Binder recognition of a YdhG-like domain from Bernardetia

The binder covered a surface of strands and loops on a YdhG-like domain-containing protein from Bernardetia. Aromatic and methionine side chains lay there among lysines and arginines, beside a loop with exposed backbone. The binder, a 64-residue helical miniprotein, met this surface mainly with its second helix.

Target sequence: MKKSEAVSEYFFKQEKYQNELFYLRKLIFEQLPNVKESIKWKMPFYDYQKKPLLYLRPIKENLIIGFMDGANLEDEEHLFAQKSLSLKRIRYLYFPQIIEQENIENLTEKEIEIQNKELQLFEQNFCKMLQKATIFIDNKSANS

Starting binder: MSIKELIRNLKKIIEDLNEIGDEIERMKKSGEVDKEKAENAEDAVEFAKEMLDDVIDELEEMLQ

The two are predicted to dock like this:
Amino acid sequence: MKKSEAVSEYFFKQEKYQNELFYLRKLIFEQLPNVKESIKWKMPFYDYQKKPLLYLRPIKENLIIGFMDGANLEDEEHLFAQKSLSLKRIRYLYFPQIIEQENIENLTEKEIEIQNKELQLFEQNFCKMLQKATIFIDNKSANS
Amino acid sequence: MSIKELIRNLKKIIEDLNEIGDEIERMKKSGEVDKEKAENAEDAVEFAKEMLDDVIDELEEMLQ
Repeated sequence: MKKSEAVSEYFFKQEKYQNELFYLRKLIFEQLPNVKESIKWKMPFYDYQKKPLLYLRPIKENLIIGFMDGANLEDEEHLFAQKSLSLKRIRYLYFPQIIEQENIENLTEKEIEIQNKELQLFEQNFCKMLQKATIFIDNKSANS
Repeated sequence: MSIKELIRNLKKIIEDLNEIGDEIERMKKSGEVDKEKAENAEDAVEFAKEMLDDVIDELEEMLQ
């Protein structure tokens, strides 16, 4: 397991989502200890068995996780989003909005509980799709 | 040239990228090119389309 210094530098430069990026890195390496991370196209990429698996992209008000072969994965629960019909392979997961941005109002205990449940659900869904993506890459290598 | 025309031009470029991606796939399957290099090019084409979609989104926001 080897954390990229370039990816760490990218994370530290992010004004928004810095904690979420480090959380995703931890989760990815926990699931895939031998994954390789690097900066490609000015963003963090994660390669599984020397093939691009996913990338992390903060854009506007969102943090997206782009799965390079998302269109090839079974998605019965419709977890993936597709940005446009022109994207034949890439599909997105959105990191849940855990809003600390209410400058005027504090979150209630119920709102905090809802956010925690959303994060737990996201983690389950992310790990599920991550596993499906690695199986797809494994099967593609076995069948070529 | 209007913002709408710029968006139309970008969509045409994306269509051309789709055709380029299809041709790379054909060359890969026929053995005309190195498989790994062709796959890298296909990945790059797919990602380039995503970036152009972002440019279109910014232009559309200018119309609001």

All structures and outcomes were computed by comparing predicted complexes, and none was measured. Each candidate carried mutations in the binder and was judged against the reference, the best design up to that point.

1. E46I replaced a glutamate that lay against the target's Leu87 to Ile90 and hydrogen-bonded to that loop's backbone. The binder ended up binding worse in the prediction. No reliable pose emerged, plausibly because isoleucine's side chain cannot accept hydrogen bonds from backbone amides.

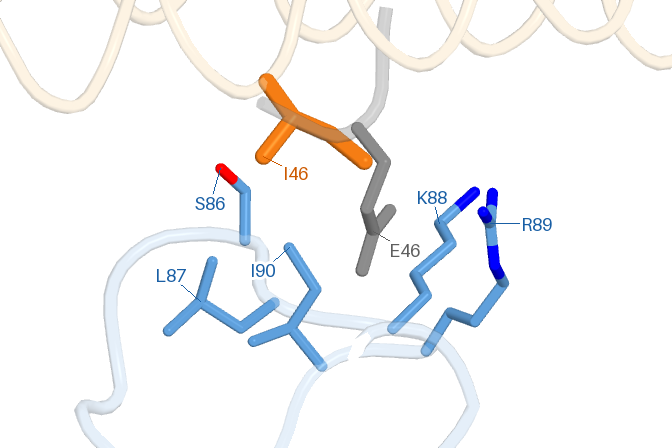
E46I beside target residues Ser86 to Ile90, with the old side chain gray, the new one orange and the target's residues blue. Each close-up shows one of several predicted models, with close polar atoms joined by dashes; the text follows the consensus of the predictions, so the two can differ.

2. K35R, K49Y and D57N came together. Lys35 had grazed the target's Ser144, Lys49 had hydrogen-bonded to the Ser86 backbone, and Asp57 had paired with Lys83. Predicted engagement with the target faded. The placement became uncertain, leaving no contacts to interpret, though neutralizing Asp57 may have contributed.

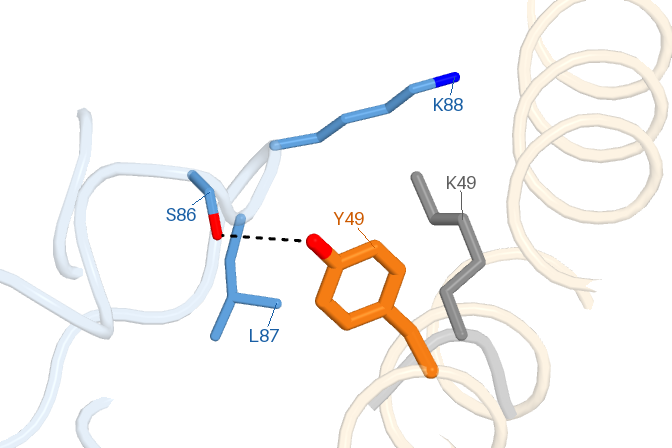
K49Y near the target's Ser86, Leu87 and Lys88.

3. F47M changed a phenylalanine resting on the target's Trp41, Met43, Phe45 and Tyr55. It was predicted to enhance affinity and entered the reference. Methionine kept those partners and also reached Met68, suggesting that a flexible chain fitted this hydrophobic patch better than a rigid ring.

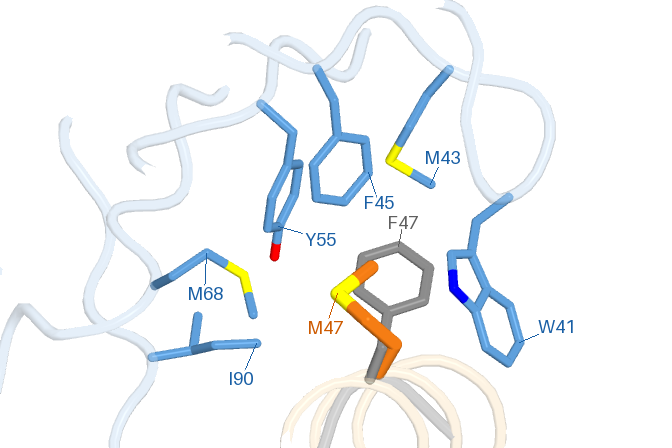
F47M among the target's Trp41, Met43, Phe45, Tyr55 and Met68.

4. E15K, N18Q and K49L spanned both helices. Glu15 had no steady partner, Asn18 had brushed the target's Ser86 and Lys88, and Lys49 had packed and hydrogen-bonded at Ser86. The modelled binder ended up binding better, and all three were kept. Gln18 now bonded to the Ser86 backbone, Leu49 packed on that residue, and Lys15 stayed free, while the binder's Glu25 gained a salt bridge to the target's Lys88. Glutamine's longer reach may have helped, but no mutation was tested alone.

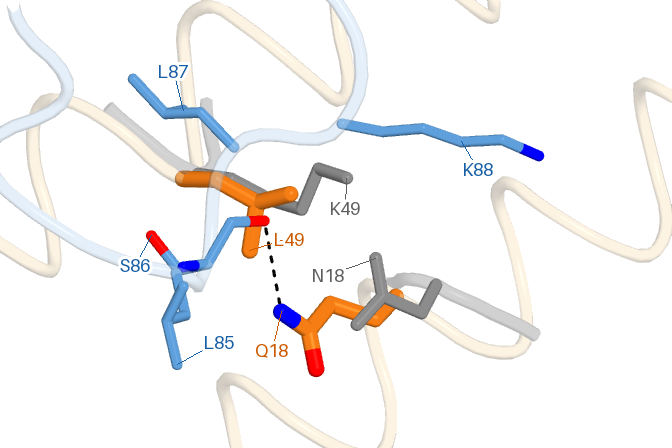
K49L and N18Q around the target's Leu85 to Lys88.

5. K35H, A44P and D53R altered a lysine grazing the target's Ser144, an alanine packed on Trp41 and an aspartate hydrogen-bonded to Ser84 and Ser86. Computed engagement fell sharply. His35 had no steady partner, Pro44 still met Trp41, and Arg53 only skimmed Ser86. Both the lost hydrogen bonds and proline's strain on the helix were plausible causes.

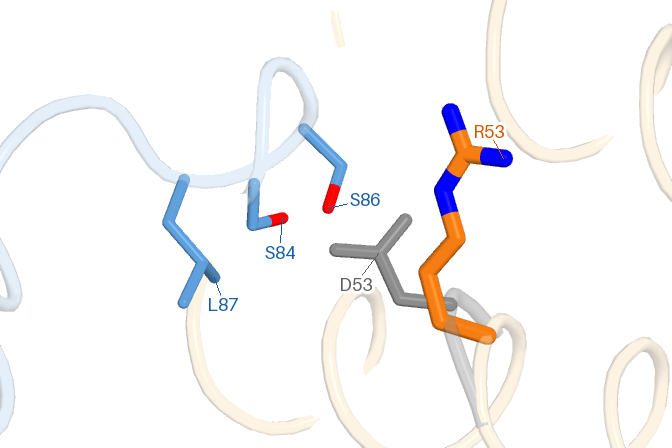
D53R beside the target's Ser84, Ser86 and Leu87.

6. E42N and E50P replaced a glutamate at the fringe of the target's Arg89 and another that hydrogen-bonded to Tyr55 and Tyr92 and paired with Arg57. The change was predicted to reduce affinity greatly. Asn42 remained peripheral, while Pro50 met only Leu87. Proline probably both dismantled the polar network and disturbed the helix.

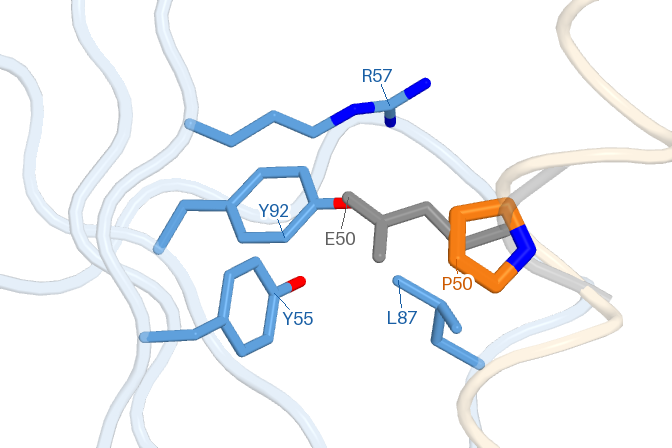
E50P facing the target's Tyr55, Arg57, Leu87 and Tyr92.

7. Q18V, E46D and D53S shortened side chains that hydrogen-bonded along the target's loop: Gln18 at Ser86, Glu46 at Lys88 to Ile90, and Asp53 at Ser84 and Ser86. The binder ended up with far worse predicted binding. Val18 merely packed on Ser86, Asp46 on Ile90, and Ser53 brushed Lys83. The hydrogen bonds vanished at each position, suggesting that the loop demanded reach as well as polarity.

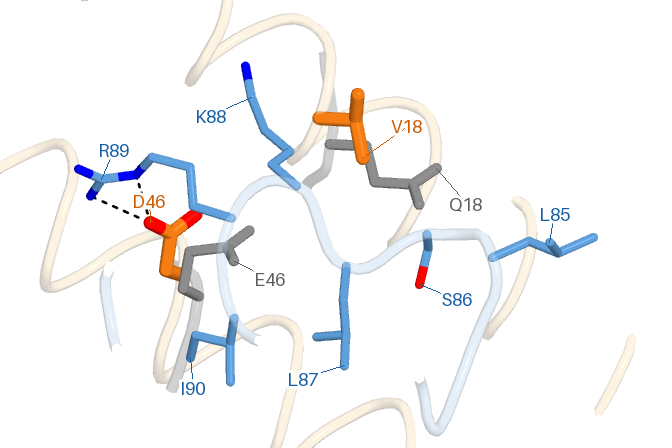
E46D and Q18V along the target's Leu85 to Ile90.

8. I14F, D54E and E58K changed an isoleucine grazing the target's Ser86 and acids paired with Arg57 and Lys60, respectively. Modelled engagement weakened greatly. Phe14 skimmed Leu87, Glu54 kept its salt bridge and added Ile59, and Lys58 had no steady partner. The binder's Glu46 and Glu50 also lost hydrogen bonds to the target's Lys88 and Tyr92, so a shift in seating may have added to the cost of reversing a charge.

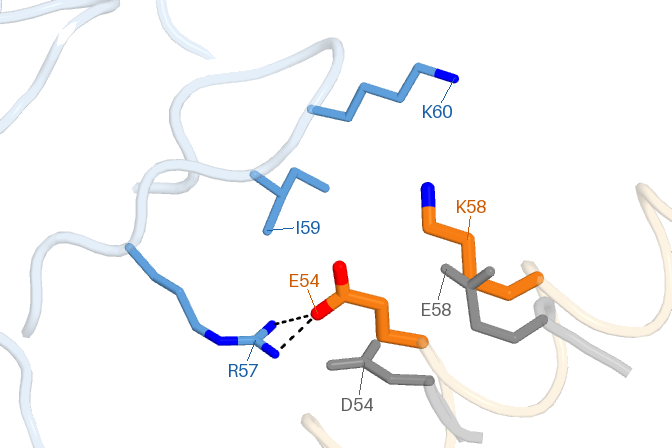
D54E and E58K near the target's Arg57, Ile59 and Lys60.

9. E58R and E61L replaced glutamates that both paired with the target's Lys60. Together they reduced predicted affinity. Neither new residue made lasting contact, consistent with lost electrostatic attraction at the end of the helix.

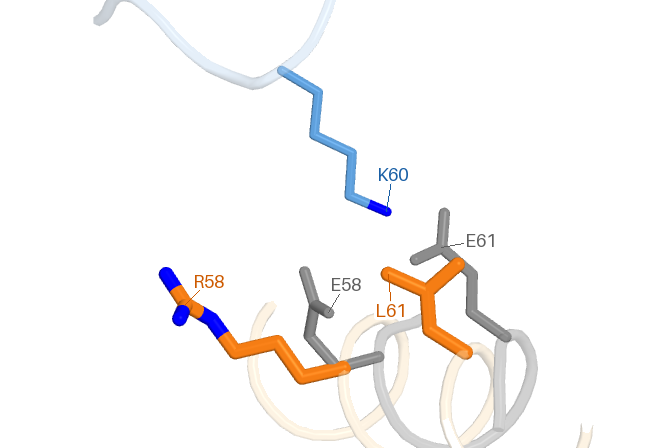
E58R and E61L near the target's Lys60.

10. E50D and E61I altered the glutamate bound to the target's Tyr55, Tyr92 and Arg57, and one paired with Lys60. The binder was predicted to bind worse. Asp50 preserved the polar bonds but traded its packing on those residues for Leu87, and Ile61 hardly reached Lys60. Either looser packing or the missing salt bridge could have been responsible.

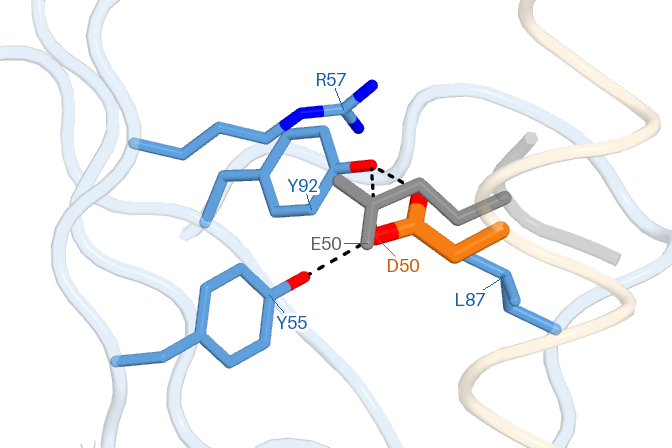
E50D among the target's Tyr55, Arg57, Leu87 and Tyr92.

11. D43E and M51K changed an aspartate that packed on the target's Met68 and paired with Arg89, and a methionine lying against Arg57. Computed engagement intensified, and both joined the reference. Glu43 kept Met68, exchanged Arg89 for a salt bridge to Lys40 and hydrogen-bonded to Trp41. Lys51 put a like charge near Arg57, so the longer acid seemed the likelier source of the gain, although it was not isolated.

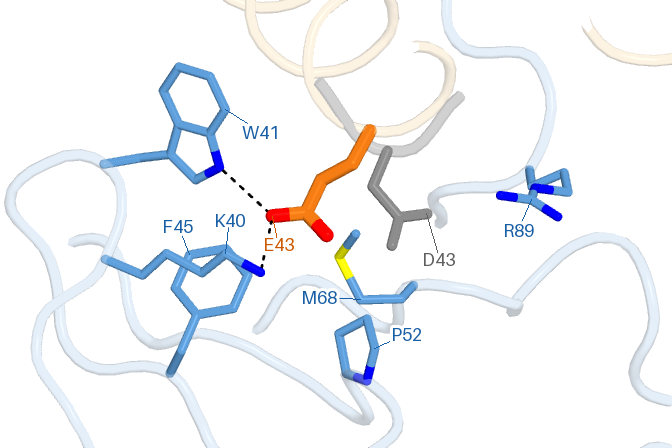
D43E among the target's Lys40, Trp41, Met68 and Arg89.

12. L6M and E58D affected residues without steady target contacts, Glu58 having by then lost its pairing with the target's Lys60. The change was affinity-neutral in the prediction and was not kept. Both replacements were conservative and also stayed clear of the target, which probably explained the tolerance.

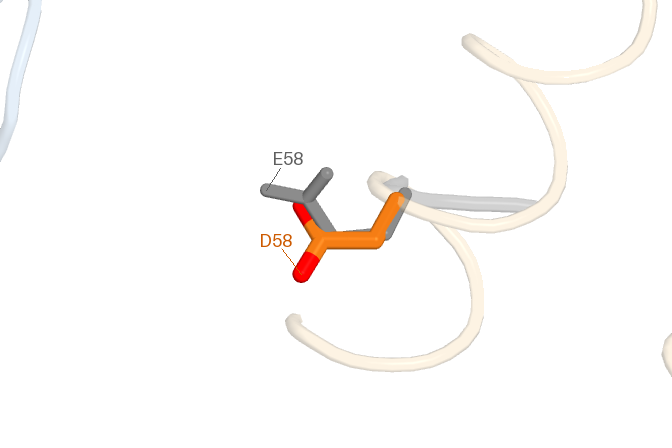
E58D, with no target residue close enough to be drawn.

13. E39I, E43D and E46K replaced the glutamate paired with the target's Lys51, the one reaching Lys40, Trp41 and Met68, and the one holding the backbone of Lys88 and Arg89. The modelled binder ended up binding far worse. It found no dependable pose. Removing one acid and reversing another probably suited this basic surface poorly.

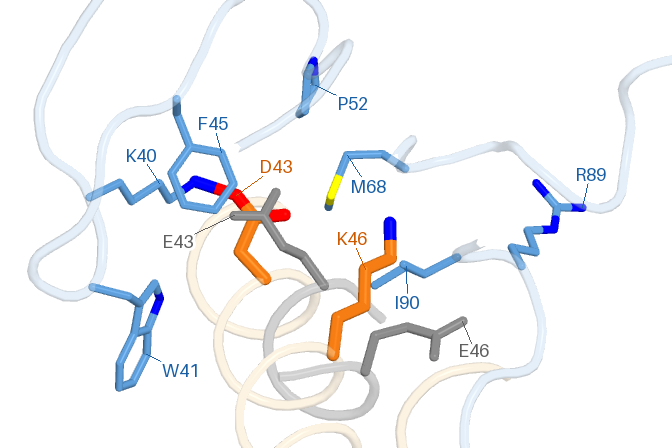
E46K and E43D near the target's Lys40, Trp41, Met68, Arg89 and Ile90.

14. I14V, E43D and E46Y changed the isoleucine skimming the target's Ser86, the glutamate at Lys40 and Trp41, and the glutamate on the loop backbone. Predicted engagement dropped steeply. Val14 remained marginal, Asp43 returned to Arg89, and Tyr46 packed on Leu87, Arg89 and Ile90 without hydrogen bonds. Packing apparently could not replace the polar contacts lost at positions 43 and 46.

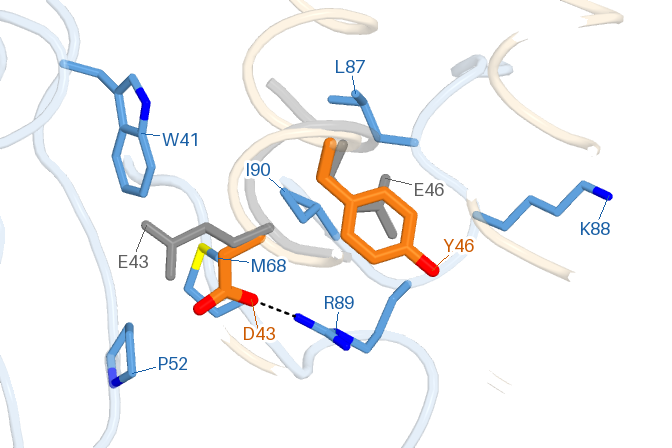
E46Y and E43D beside the target's Trp41, Met68 and Leu87 to Ile90.

15. E25L, K35H and D53E altered a glutamate paired with the target's Lys88, the lysine near Ser144, and an aspartate now bonded to both the backbone and side chain of Ser86. They lowered computed affinity. Leu25 and His35 had no steady partners, and Glu53 stayed on Ser86 but lost the backbone bond. That loss or the broken salt bridge may have accounted for the decline.

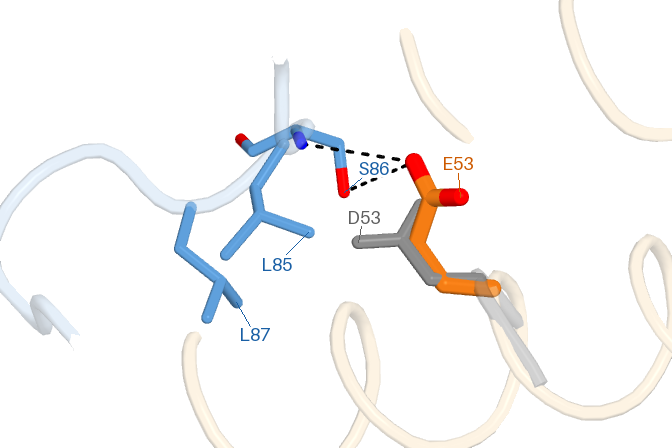
D53E beside the target's Leu85, Ser86 and Leu87.

16. E42D and L49F replaced a glutamate brushing the target's Arg89 and a leucine packed on Ser86. Binding ended up much worse in the prediction. Asp42 gained a backbone hydrogen bond with Arg89, and Phe49 still met Ser86, but the binder's Gln18 lost its bond to Ser86, and its Glu25 and Glu46 lost contacts with Lys88. The bulky ring may have displaced the loop.

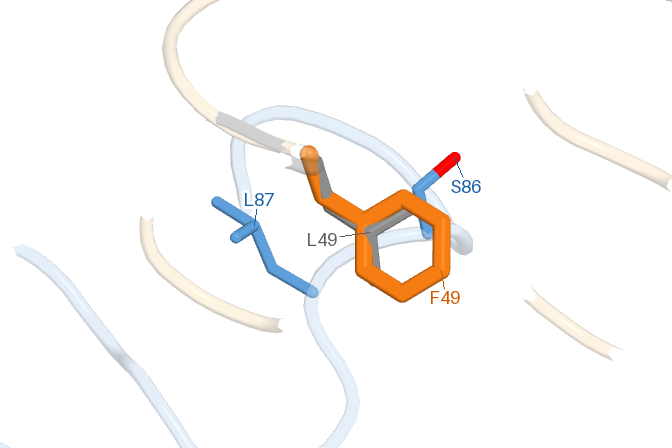
L49F against the target's Ser86 and Leu87.

17. A44S and D57A changed the alanine on the target's Trp41 and the aspartate paired with Lys83. Modelled engagement faded markedly. No trustworthy pose remained, and the cost of a hydroxyl against tryptophan could not be separated from that of the deleted charge.

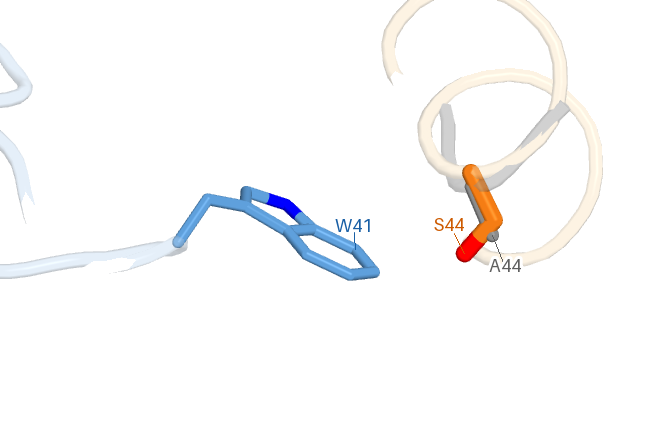
A44S beside the target's Trp41, with the variant laid onto the reference's pose.

Candidate 11 was the best design overall, carrying E15K, N18Q, D43E, F47M, K49L and M51K. Its modelled interface was confident, and its predicted binding was far better than at the start.

Final binder: MSIKELIRNLKKIIKDLQEIGDEIERMKKSGEVDKEKAENAEEAVEMALEKLDDVIDELEEMLQ

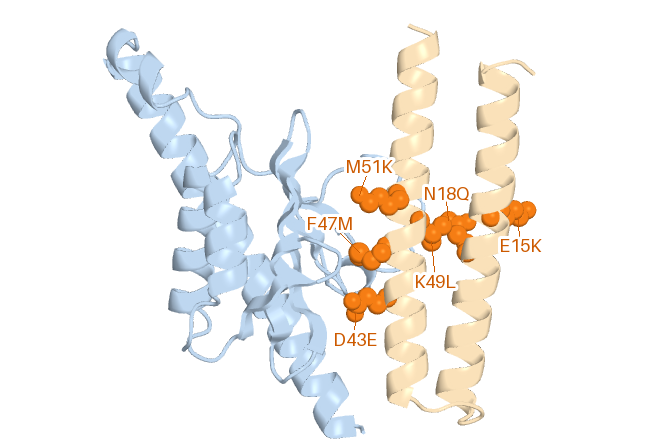
The final complex, with the target pale blue, the binder pale orange and the side chains that differ from the start as orange spheres.

The predictions favored a small hydrophobic center surrounded by acids of suitable length. Methionine at binder position 47 suited the target's Trp41, Phe45, Tyr55 and Met68, with alanine at 44 against Trp41. Glutamate was preferred at 46 for the backbone of the target's Lys88 and Arg89, at 50 for Tyr55, Tyr92 and Arg57, and at 43 for Lys40 and Trp41. The target's Ser86 was best served by the binder's Gln18, Leu49 and Asp53. Further acids at 22, 25, 39, 54 and 57 complemented the target's Lys88, Lys51, Arg57 and Lys83.

The predictions disfavored every replacement of the binder's Glu46, along with candidates carrying proline in the contact helix, an aromatic ring at 49, or neutral or basic residues in place of paired acids. Most of these preferences rested on combined mutations, and only those for Met47 and for Glu46 over isoleucine were tested singly.